A lysine, with its long aliphatic stem and charged tip, stood among the leucines and isoleucines of one helix in the target, a helix-turn-helix transcriptional regulator from Phocaeicola (possibly a single domain of it). The binder was a 112-residue nanobody. All structures and binding effects described here were predicted by computation, and none was measured.

Target sequence: PYTAGGKGQADVPHFPGRNHLCGLWQEIKEKIDLLFDNYTKRLYHQIPSLTDGDIQICCLIKLRFSNGDIANMLAISPTSVSKRKLRLKERIVQEIGSLGENQSLDLWLMEY

Starting nanobody: EVQLVESGGGLVQAGGSLRLSCVASGITSRLDEAAWYRQPPGNERDWVATIITGITLYADSVKGRFTVSRDNAKNTLYLQMNSLEPEDTATYYCWDYIRPIWGQGTLVTVSS

Predicted structure:
Amino acid sequence: PYTAGGKGQADVPHFPGRNHLCGLWQEIKEKIDLLFDNYTKRLYHQIPSLTDGDIQICCLIKLRFSNGDIANMLAISPTSVSKRKLRLKERIVQEIGSLGENQSLDLWLMEY
Amino acid sequence: EVQLVESGGGLVQAGGSLRLSCVASGITSRLDEAAWYRQPPGNERDWVATIITGITLYADSVKGRFTVSRDNAKNTLYLQMNSLEPEDTATYYCWDYIRPIWGQGTLVTVSS
């Protein structure tokens, strides 16, 4: 049987260093929670497997940043953003079953 | 009904400056959590700057040249644009994260 931890963990991109949000991240997260009805706290509660990196992506989507903008702000490649969004979507779907066929990750998070 | 009204656009020569304004009509919106976007002719809308209760973030293409700010007394969001380049030519839109609504836009044309 396939072991859960080894292979997928080894392939996940790491932050290559500090991102543009590094010194402000906690404050931005707090402001987003005030603005959007405890957005990050609700996400962690519903989907406990989300990482801090996942939540950063969720926040940037909520603020309507494009993949290119997210890549620049997190100091990662656009390909890495796409991979993180895919994995984030997979984690969400594992917990709640479906986003619907016509509903994108971005739209789902903007409405969350 | 709340509407956002952008103003201050116009024709300016390269190297010049403009200040855009955005006000919410019909109520006392504070615009504490807001953004500027721009849509160049024939292109998609691009993020320019975000303000979240005093935290400001900028697209790399405008960093150092543009400043987003808010006047508490007037409940007005500003975008100060310095060292303008022809590539800055676009319709500029205000976005209110609270309501969430777009303004109707103000055209900025930068001639060489």

Residues were numbered sequentially along each chain, not by an antibody scheme. The starting nanobody laid CDR2 against target Glu27, Ile28 and that lysine, Lys31, while CDR3 reached target Leu35, Leu63 and Arg64. Each mutant was compared with its parent, the best design up to that point. All mutations were in the nanobody.

The first mutant was Ile55Pro/Tyr97Phe. Ile55 in CDR2 had rested on target Glu27 and Ile28, while Tyr97 in CDR3 had packed against target Leu63 and hydrogen-bonded to its backbone. Computed against the parent, the pair was strongly negative for binding. No reliable pose emerged; proline may have distorted CDR2, and phenylalanine lacked a hydroxyl for hydrogen bonding.

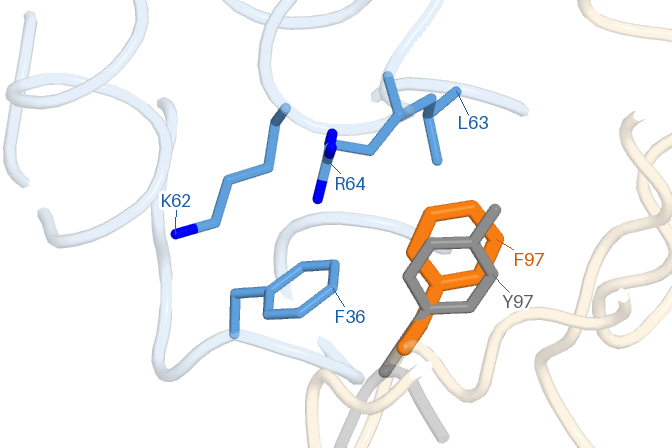
Tyr97Phe near target Leu63 and Arg64, with the old side chain gray, the new one orange and target residues blue. Throughout, dashed lines are the polar contacts of just the one model drawn; the description keeps to bonds found in a majority of the models.

Ile52Leu/Thr53Asp/Ile55Leu altered CDR2 residues that had touched target Leu63, Lys31 and Glu27/Ile28, respectively. It seemed to leave predicted affinity higher, and became the parent. Leu52 stayed on target Leu63, Asp53 formed a salt bridge and a backbone hydrogen bond with target Lys31, and Leu55 extended its reach to target Leu24 and Lys31. Charge pairing and broader packing both plausibly contributed.

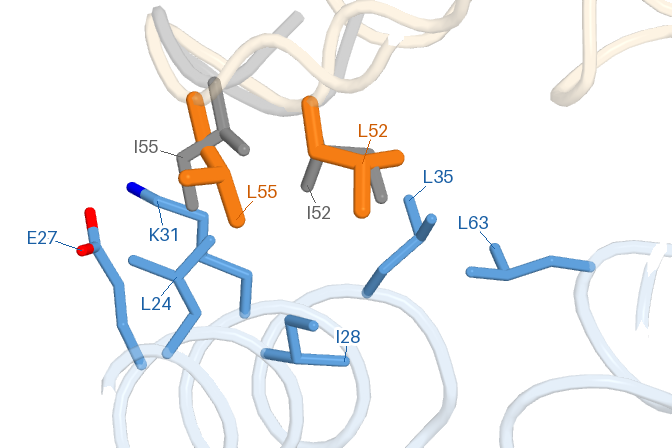
Ile55Leu and Ile52Leu beside target Leu24, Ile28, Lys31 and Leu63.

In Thr50Tyr/Ile98Leu, the CDR2 threonine had grazed target Phe65 and the CDR3 isoleucine had packed on target Leu35. The bottom line was much poorer predicted binding. The complex could not be placed with confidence, perhaps because position 50 had no room for a ring.

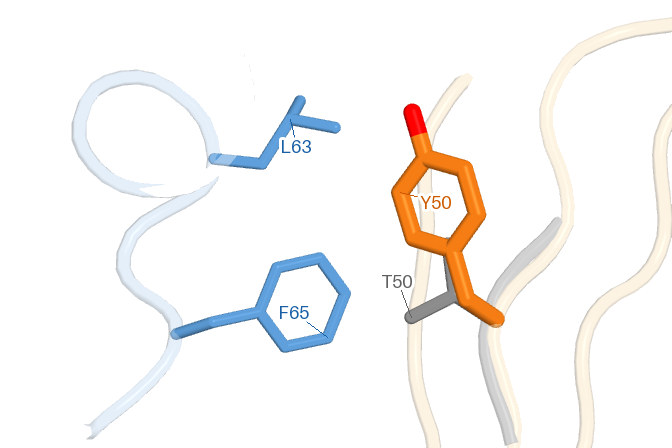
Thr50Tyr on the parent's pose, near target Leu63 and Phe65.

Leu52Pro/Leu55Trp replaced the leucines lying on target Leu63 and on the helix from target Leu24 to Lys31. The computed effect on binding was sharply negative. No dependable pose remained, and either a constrained backbone or an oversized indole could have unseated CDR2.

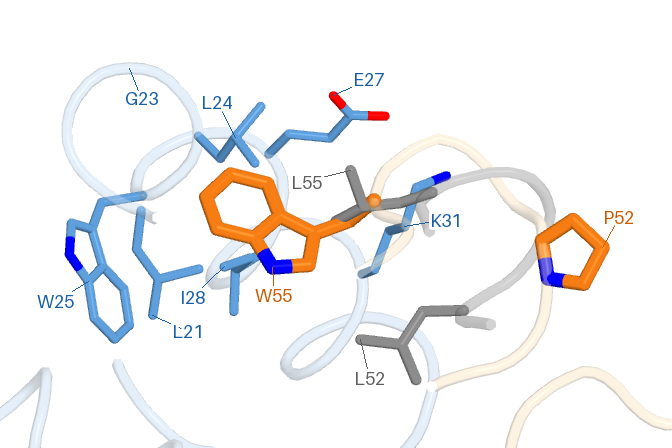
Leu55Trp and Leu52Pro on the parent's pose, by target Leu24, Glu27, Ile28 and Lys31.

Leu52Trp/Tyr97Phe changed two residues that both leaned on target Leu63. Modelled affinity appeared far lower. The binding mode became uncertain, possibly because tryptophan crowded a space suited to leucine.

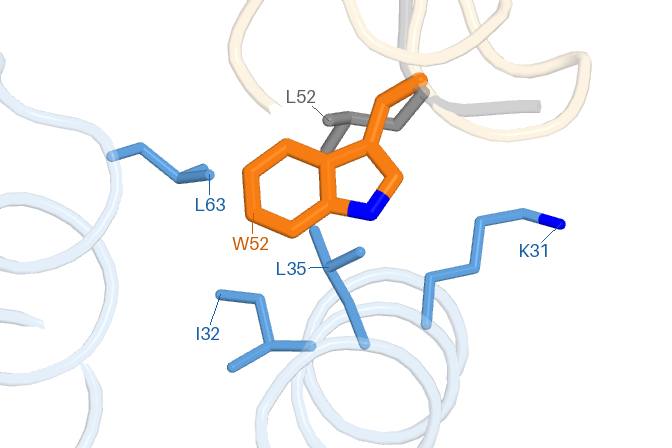
Leu52Trp on the parent's pose, among target Lys31, Ile32, Leu35 and Leu63.

Asp53Asn/Leu57Glu/Pro100Asp involved the salt bridge to target Lys31, a CDR2 contact with target Leu21 and a faint CDR3 contact with target Arg64. The net prediction was much weaker binding. No convincing pose was found. Asparagine could not preserve the ion pair, and glutamate probably suited its hydrophobic neighbor poorly.

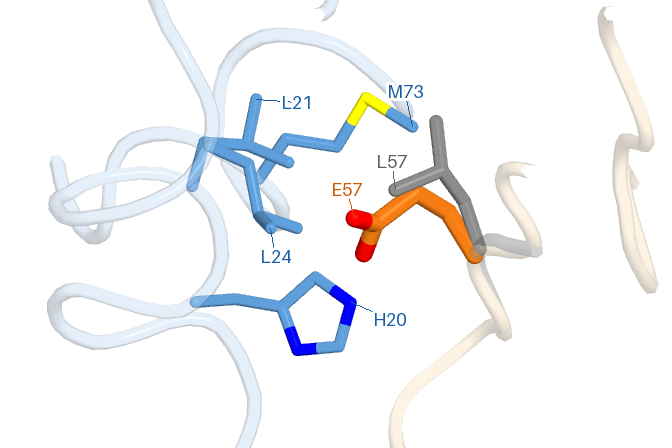
Leu57Glu on the parent's pose, near target Leu21, Leu24 and Met73.

In Thr50Asp/Tyr58Glu/Tyr97Phe, the first two residues had only brushed target Phe65 and His20, while the third had packed on target Leu63. Relative to the parent, computed binding fell steeply. The pose was unresolved; a carboxylate beside target Phe65 may have been costly to desolvate.

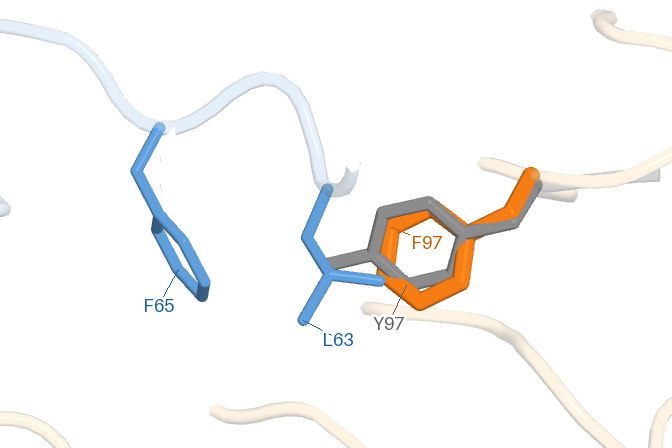
Tyr97Phe on the parent's pose, beside target Leu63 and Phe65.

Asp32Leu/Glu33Lys/Asp53Thr reached into CDR1, where Asp32 had lacked a steady partner and Glu33 had lain on target Leu35, and also replaced the aspartate paired with target Lys31. It seemed to leave predicted affinity far lower. Without a trustworthy pose the cause was unclear, though a lysine near target Leu35 and Lys31 could have been unwelcome.

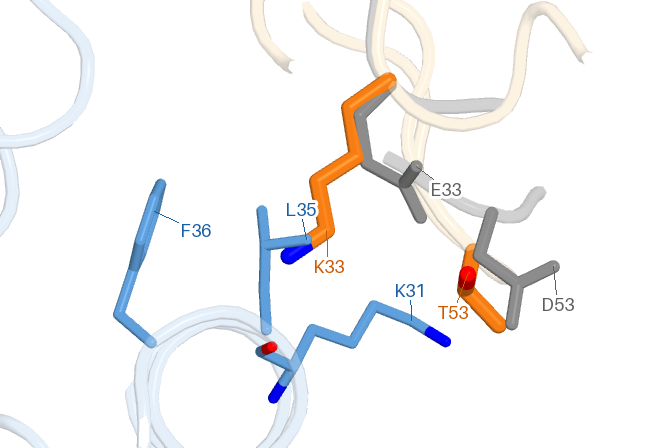
Glu33Lys and Asp53Thr on the parent's pose, near target Lys31, Leu35 and Phe36.

Glu33Val/Leu57Tyr/Pro100Ile changed residues that had met target Leu35, Leu21 and, marginally, Arg64. On balance, predicted binding was poorer. No firm pose was available to explain the loss.

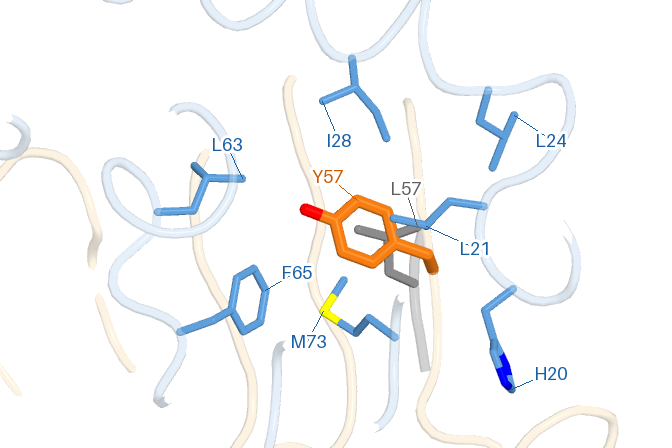
Leu57Tyr near target Leu21, Leu24 and Met73.

Asp32Leu/Glu33Ala/Asp53Thr again replaced the unpartnered Asp32, the glutamate on target Leu35 and the aspartate bridging to target Lys31. Computed against the parent, it was strongly positive for binding and was carried forward. The pose shifted: Ala33 and Thr53 packed on target Leu35, Leu32 grazed it, and Thr53 kept the backbone hydrogen bond to target Lys31. Leu52 gained contact with target Lys31, and Ile98 with target Phe36.

Only position 33 distinguished this mutant from Asp32Leu/Glu33Lys/Asp53Thr, so alanine was clearly preferred to lysine there. Removing charge and bulk around target Leu35 probably allowed a closer fit, although the gain over the parent belonged to the three mutations together.

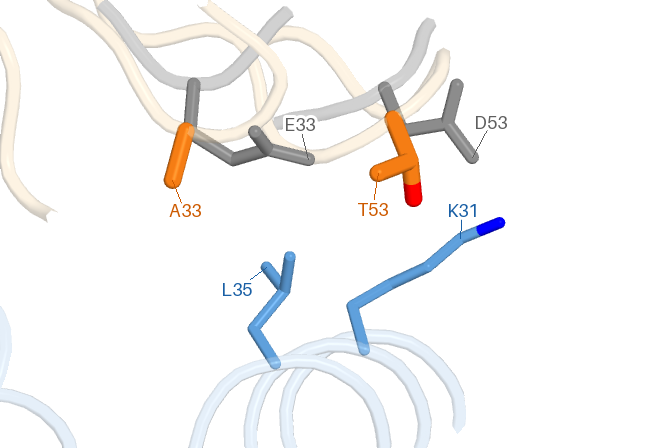
Asp53Thr and Glu33Ala beside target Lys31 and Leu35.

In Leu52Tyr/Leu57Tyr/Pro100Arg, Leu52 had been nestled among target Lys31, Leu35 and Leu63, Leu57 had skimmed target Leu21 and Leu24, and Pro100 had skimmed target Arg64. Predicted affinity appeared much lower. No credible pose resulted, consistent with crowding at 52 or repulsion between the arginines.

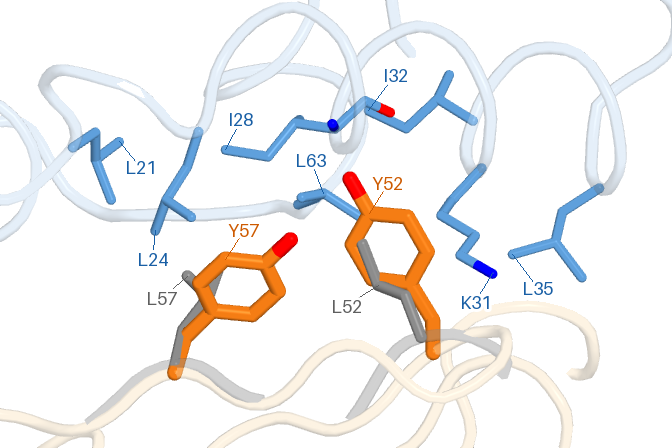
Leu52Tyr and Leu57Tyr on the parent's pose, near target Leu21, Lys31, Leu35 and Leu63.

Thr53Trp/Leu55Asn/Trp95Asp replaced residues engaging target Lys31 and Leu35, target Glu27, Ile28 and Lys31, and target Arg64, respectively. The upshot was far poorer modelled binding. The pose was indeterminate, and the small polar residues at 55 and 95 had presumably surrendered useful packing.

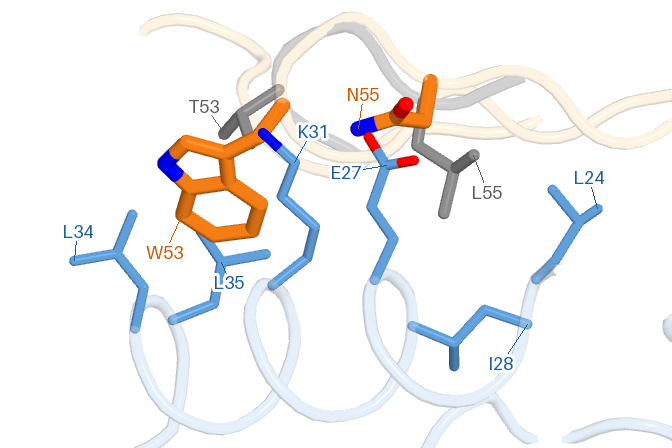
Thr53Trp and Leu55Asn on the parent's pose, along target Glu27, Ile28, Lys31 and Leu35.

Tyr97Phe/Pro100Phe altered CDR3 where it had packed on target Leu63 and brushed target Arg64. The computed result was heavily negative for binding. In a shifted pose, Phe97 lay on target Phe36 and Leu63, Phe100 reached target Met110, and nanobody Trp102 met target Arg64, but Thr53 lost its backbone hydrogen bond to target Lys31. The new CDR3 packing may have come at the expense of CDR2.

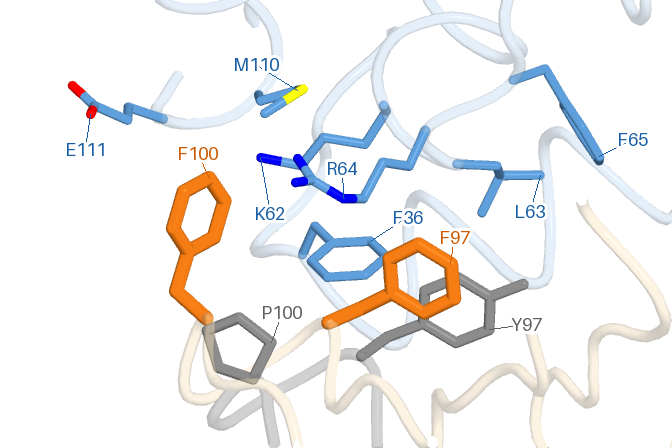
Tyr97Phe and Pro100Phe near target Phe36, Leu63, Arg64 and Met110.

In Leu57Pro/Tyr97Arg, the leucine had lightly touched target Leu21 and Leu24, and the tyrosine had covered target Leu63. The mutations seemed to leave predicted affinity greatly reduced. No pose was secure; proline may have disturbed the strand, and arginine would have brought positive charge near target Arg64.

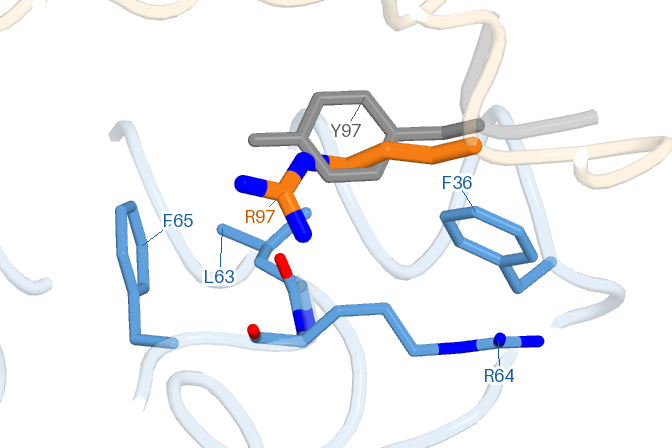
Tyr97Arg on the parent's pose, by target Phe36, Leu63 and Arg64.

Leu52Arg/Tyr97Ser/Pro100Leu changed the leucine amid target Lys31, Leu35 and Leu63, the tyrosine on target Leu63 and the proline at the edge of target Arg64. Overall, predicted binding was much poorer. The pose was doubtful, plausibly because target Leu63 had lost hydrophobic partners and arginine faced target Lys31.

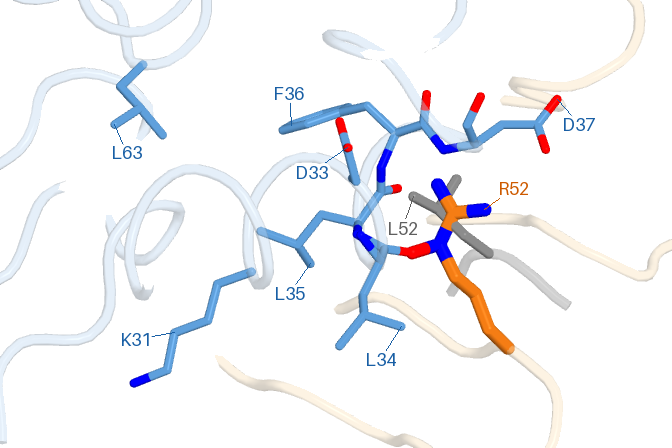
Leu52Arg near target Lys31, Leu35 and Leu63.

Thr53Asp/Gly54Asp acted on neighbors in CDR2. Thr53 had contacted target Leu35 and made the backbone hydrogen bond to target Lys31, whereas Gly54 had no steady partner. Computed against the parent, the pair was positive for binding, and it became the new parent. Both aspartates formed salt bridges with target Lys31, Asp53 packed on that lysine and target Leu34, and Ala33 gained target Phe36. The ion pairs apparently outweighed the lost hydrogen bond and the closeness of Asp54 to the like-charged target Glu27.

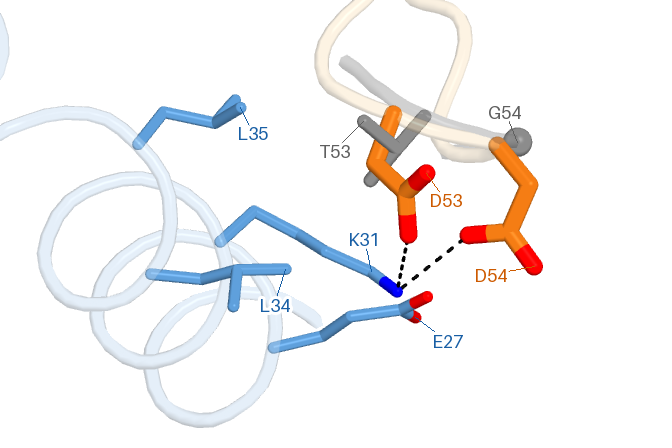
Thr53Asp and Gly54Asp beside target Glu27, Lys31 and Leu34.

Asp53Glu/Leu55Tyr enlarged the aspartate on target Lys31 and Leu34 and the leucine on target Glu27, Ile28 and Lys31. Modelled affinity appeared far lower. Glu53 kept the salt bridge but lost the packing, while Tyr55 added target Leu24. The contacts did not readily explain so large a fall, though both side chains may have been too long.

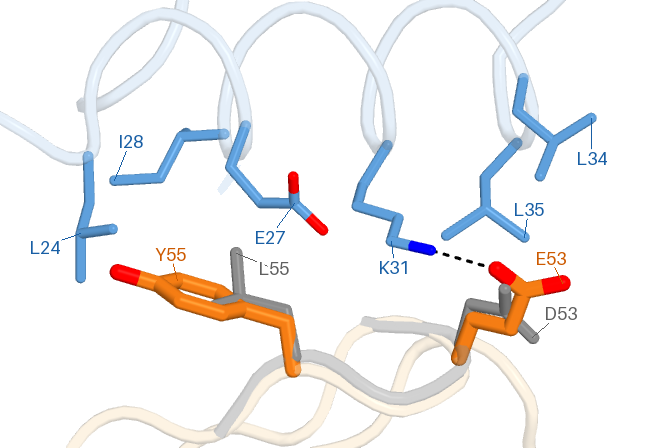
Leu55Tyr and Asp53Glu along target Leu24, Glu27, Lys31 and Leu34.

In Leu32Ile/Asp53Pro/Tyr97Asn, Leu32 had rested on target Leu35 and Asp53 on target Lys31 and Leu34. Tyr97 had spanned target Phe36, Leu63 and Arg64, with a hydrogen bond to the Leu63 backbone. The bottom line was far poorer predicted binding. Ile32 retained target Leu35, and Pro53 traded its salt bridge for a backbone hydrogen bond to target Lys31 and contact with target Leu35. Asn97 merely grazed target Phe36 and Leu63, while Ala33 lost target Phe36 and Leu52 lost target Leu35. Thinner hydrophobic packing probably outweighed any relief from Asp54 leaving target Glu27.

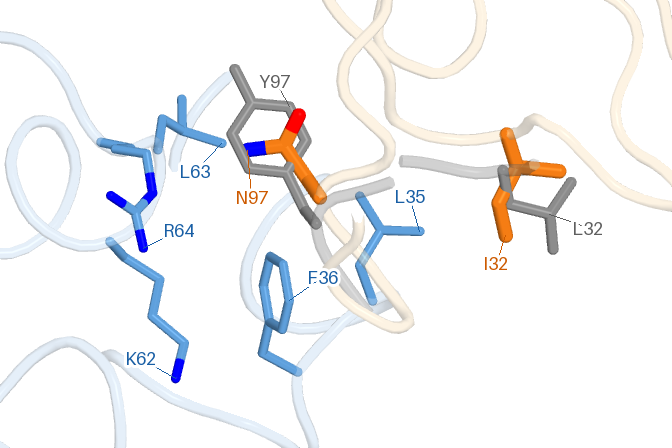
Tyr97Asn and Leu32Ile near target Leu35, Phe36, Leu63 and Arg64.

Asp53Ser/Leu55Met replaced the aspartate paired with target Lys31 and the leucine on target Glu27, Ile28 and Lys31. The computed effect on binding was strongly negative. No reliable pose survived, perhaps because serine gave up an ion pair while flexible methionine fitted the helix less firmly.

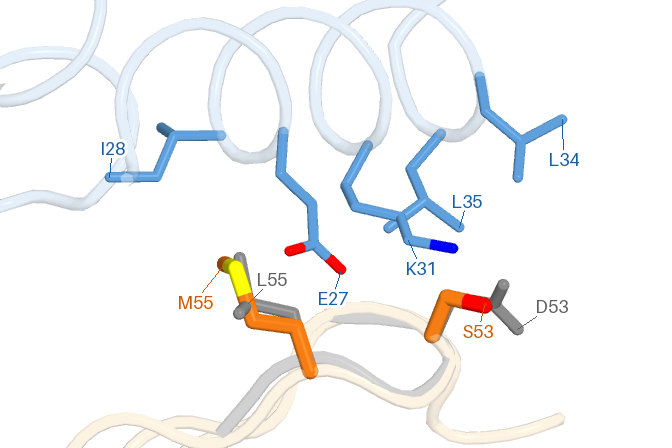
Leu55Met and Asp53Ser on the parent's pose, by target Glu27, Ile28, Lys31 and Leu34.

The best design overall was therefore the Thr53Asp/Gly54Asp mutant, which differed from the start by Asp32Leu/Glu33Ala/Ile52Leu/Thr53Asp/Gly54Asp/Ile55Leu. It was predicted to bind far better than the starting nanobody, with a confidently modelled interface.

Final nanobody: EVQLVESGGGLVQAGGSLRLSCVASGITSRLLAAAWYRQPPGNERDWVATILDDLTLYADSVKGRFTVSRDNAKNTLYLQMNSLEPEDTATYYCWDYIRPIWGQGTLVTVSS

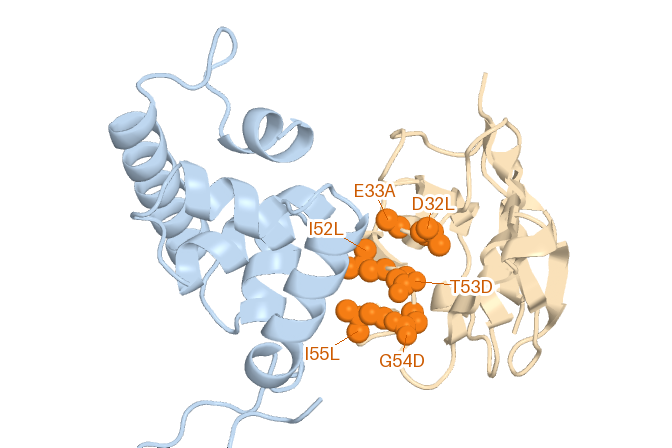
The final complex, with the target pale blue, the nanobody pale orange and side chains differing from the start as orange spheres.

The predictions favored a binder that covered the hydrophobic patch around target Leu35, Phe36 and Leu63 while offering negative charge to target Lys31. In the nanobody, this meant leucine at 32, a small uncharged residue at 33, leucines at 52 and 55, and aspartates at 53 and 54, although threonine at 53 also featured in an improved design. Tyr97 supplied both a ring and a hydrogen bond at target Leu63. Trp95 on target Arg64, Ile98 on target Phe36 and framework Trp47 on target Phe65 and Met73 completed the interface, though Trp47 was never varied.

The predictions disfavored lysine at 33, and mutants carrying aromatic residues or proline at 52 or 55, arginine at 52, or any tested replacement of Tyr97. Changes at 50, 57 and 100 likewise never appeared in an improved design. Because mutations always came in groups, most of these preferences remained inferences, but together they favored compact aliphatic packing and short acidic side chains over added bulk or positive charge.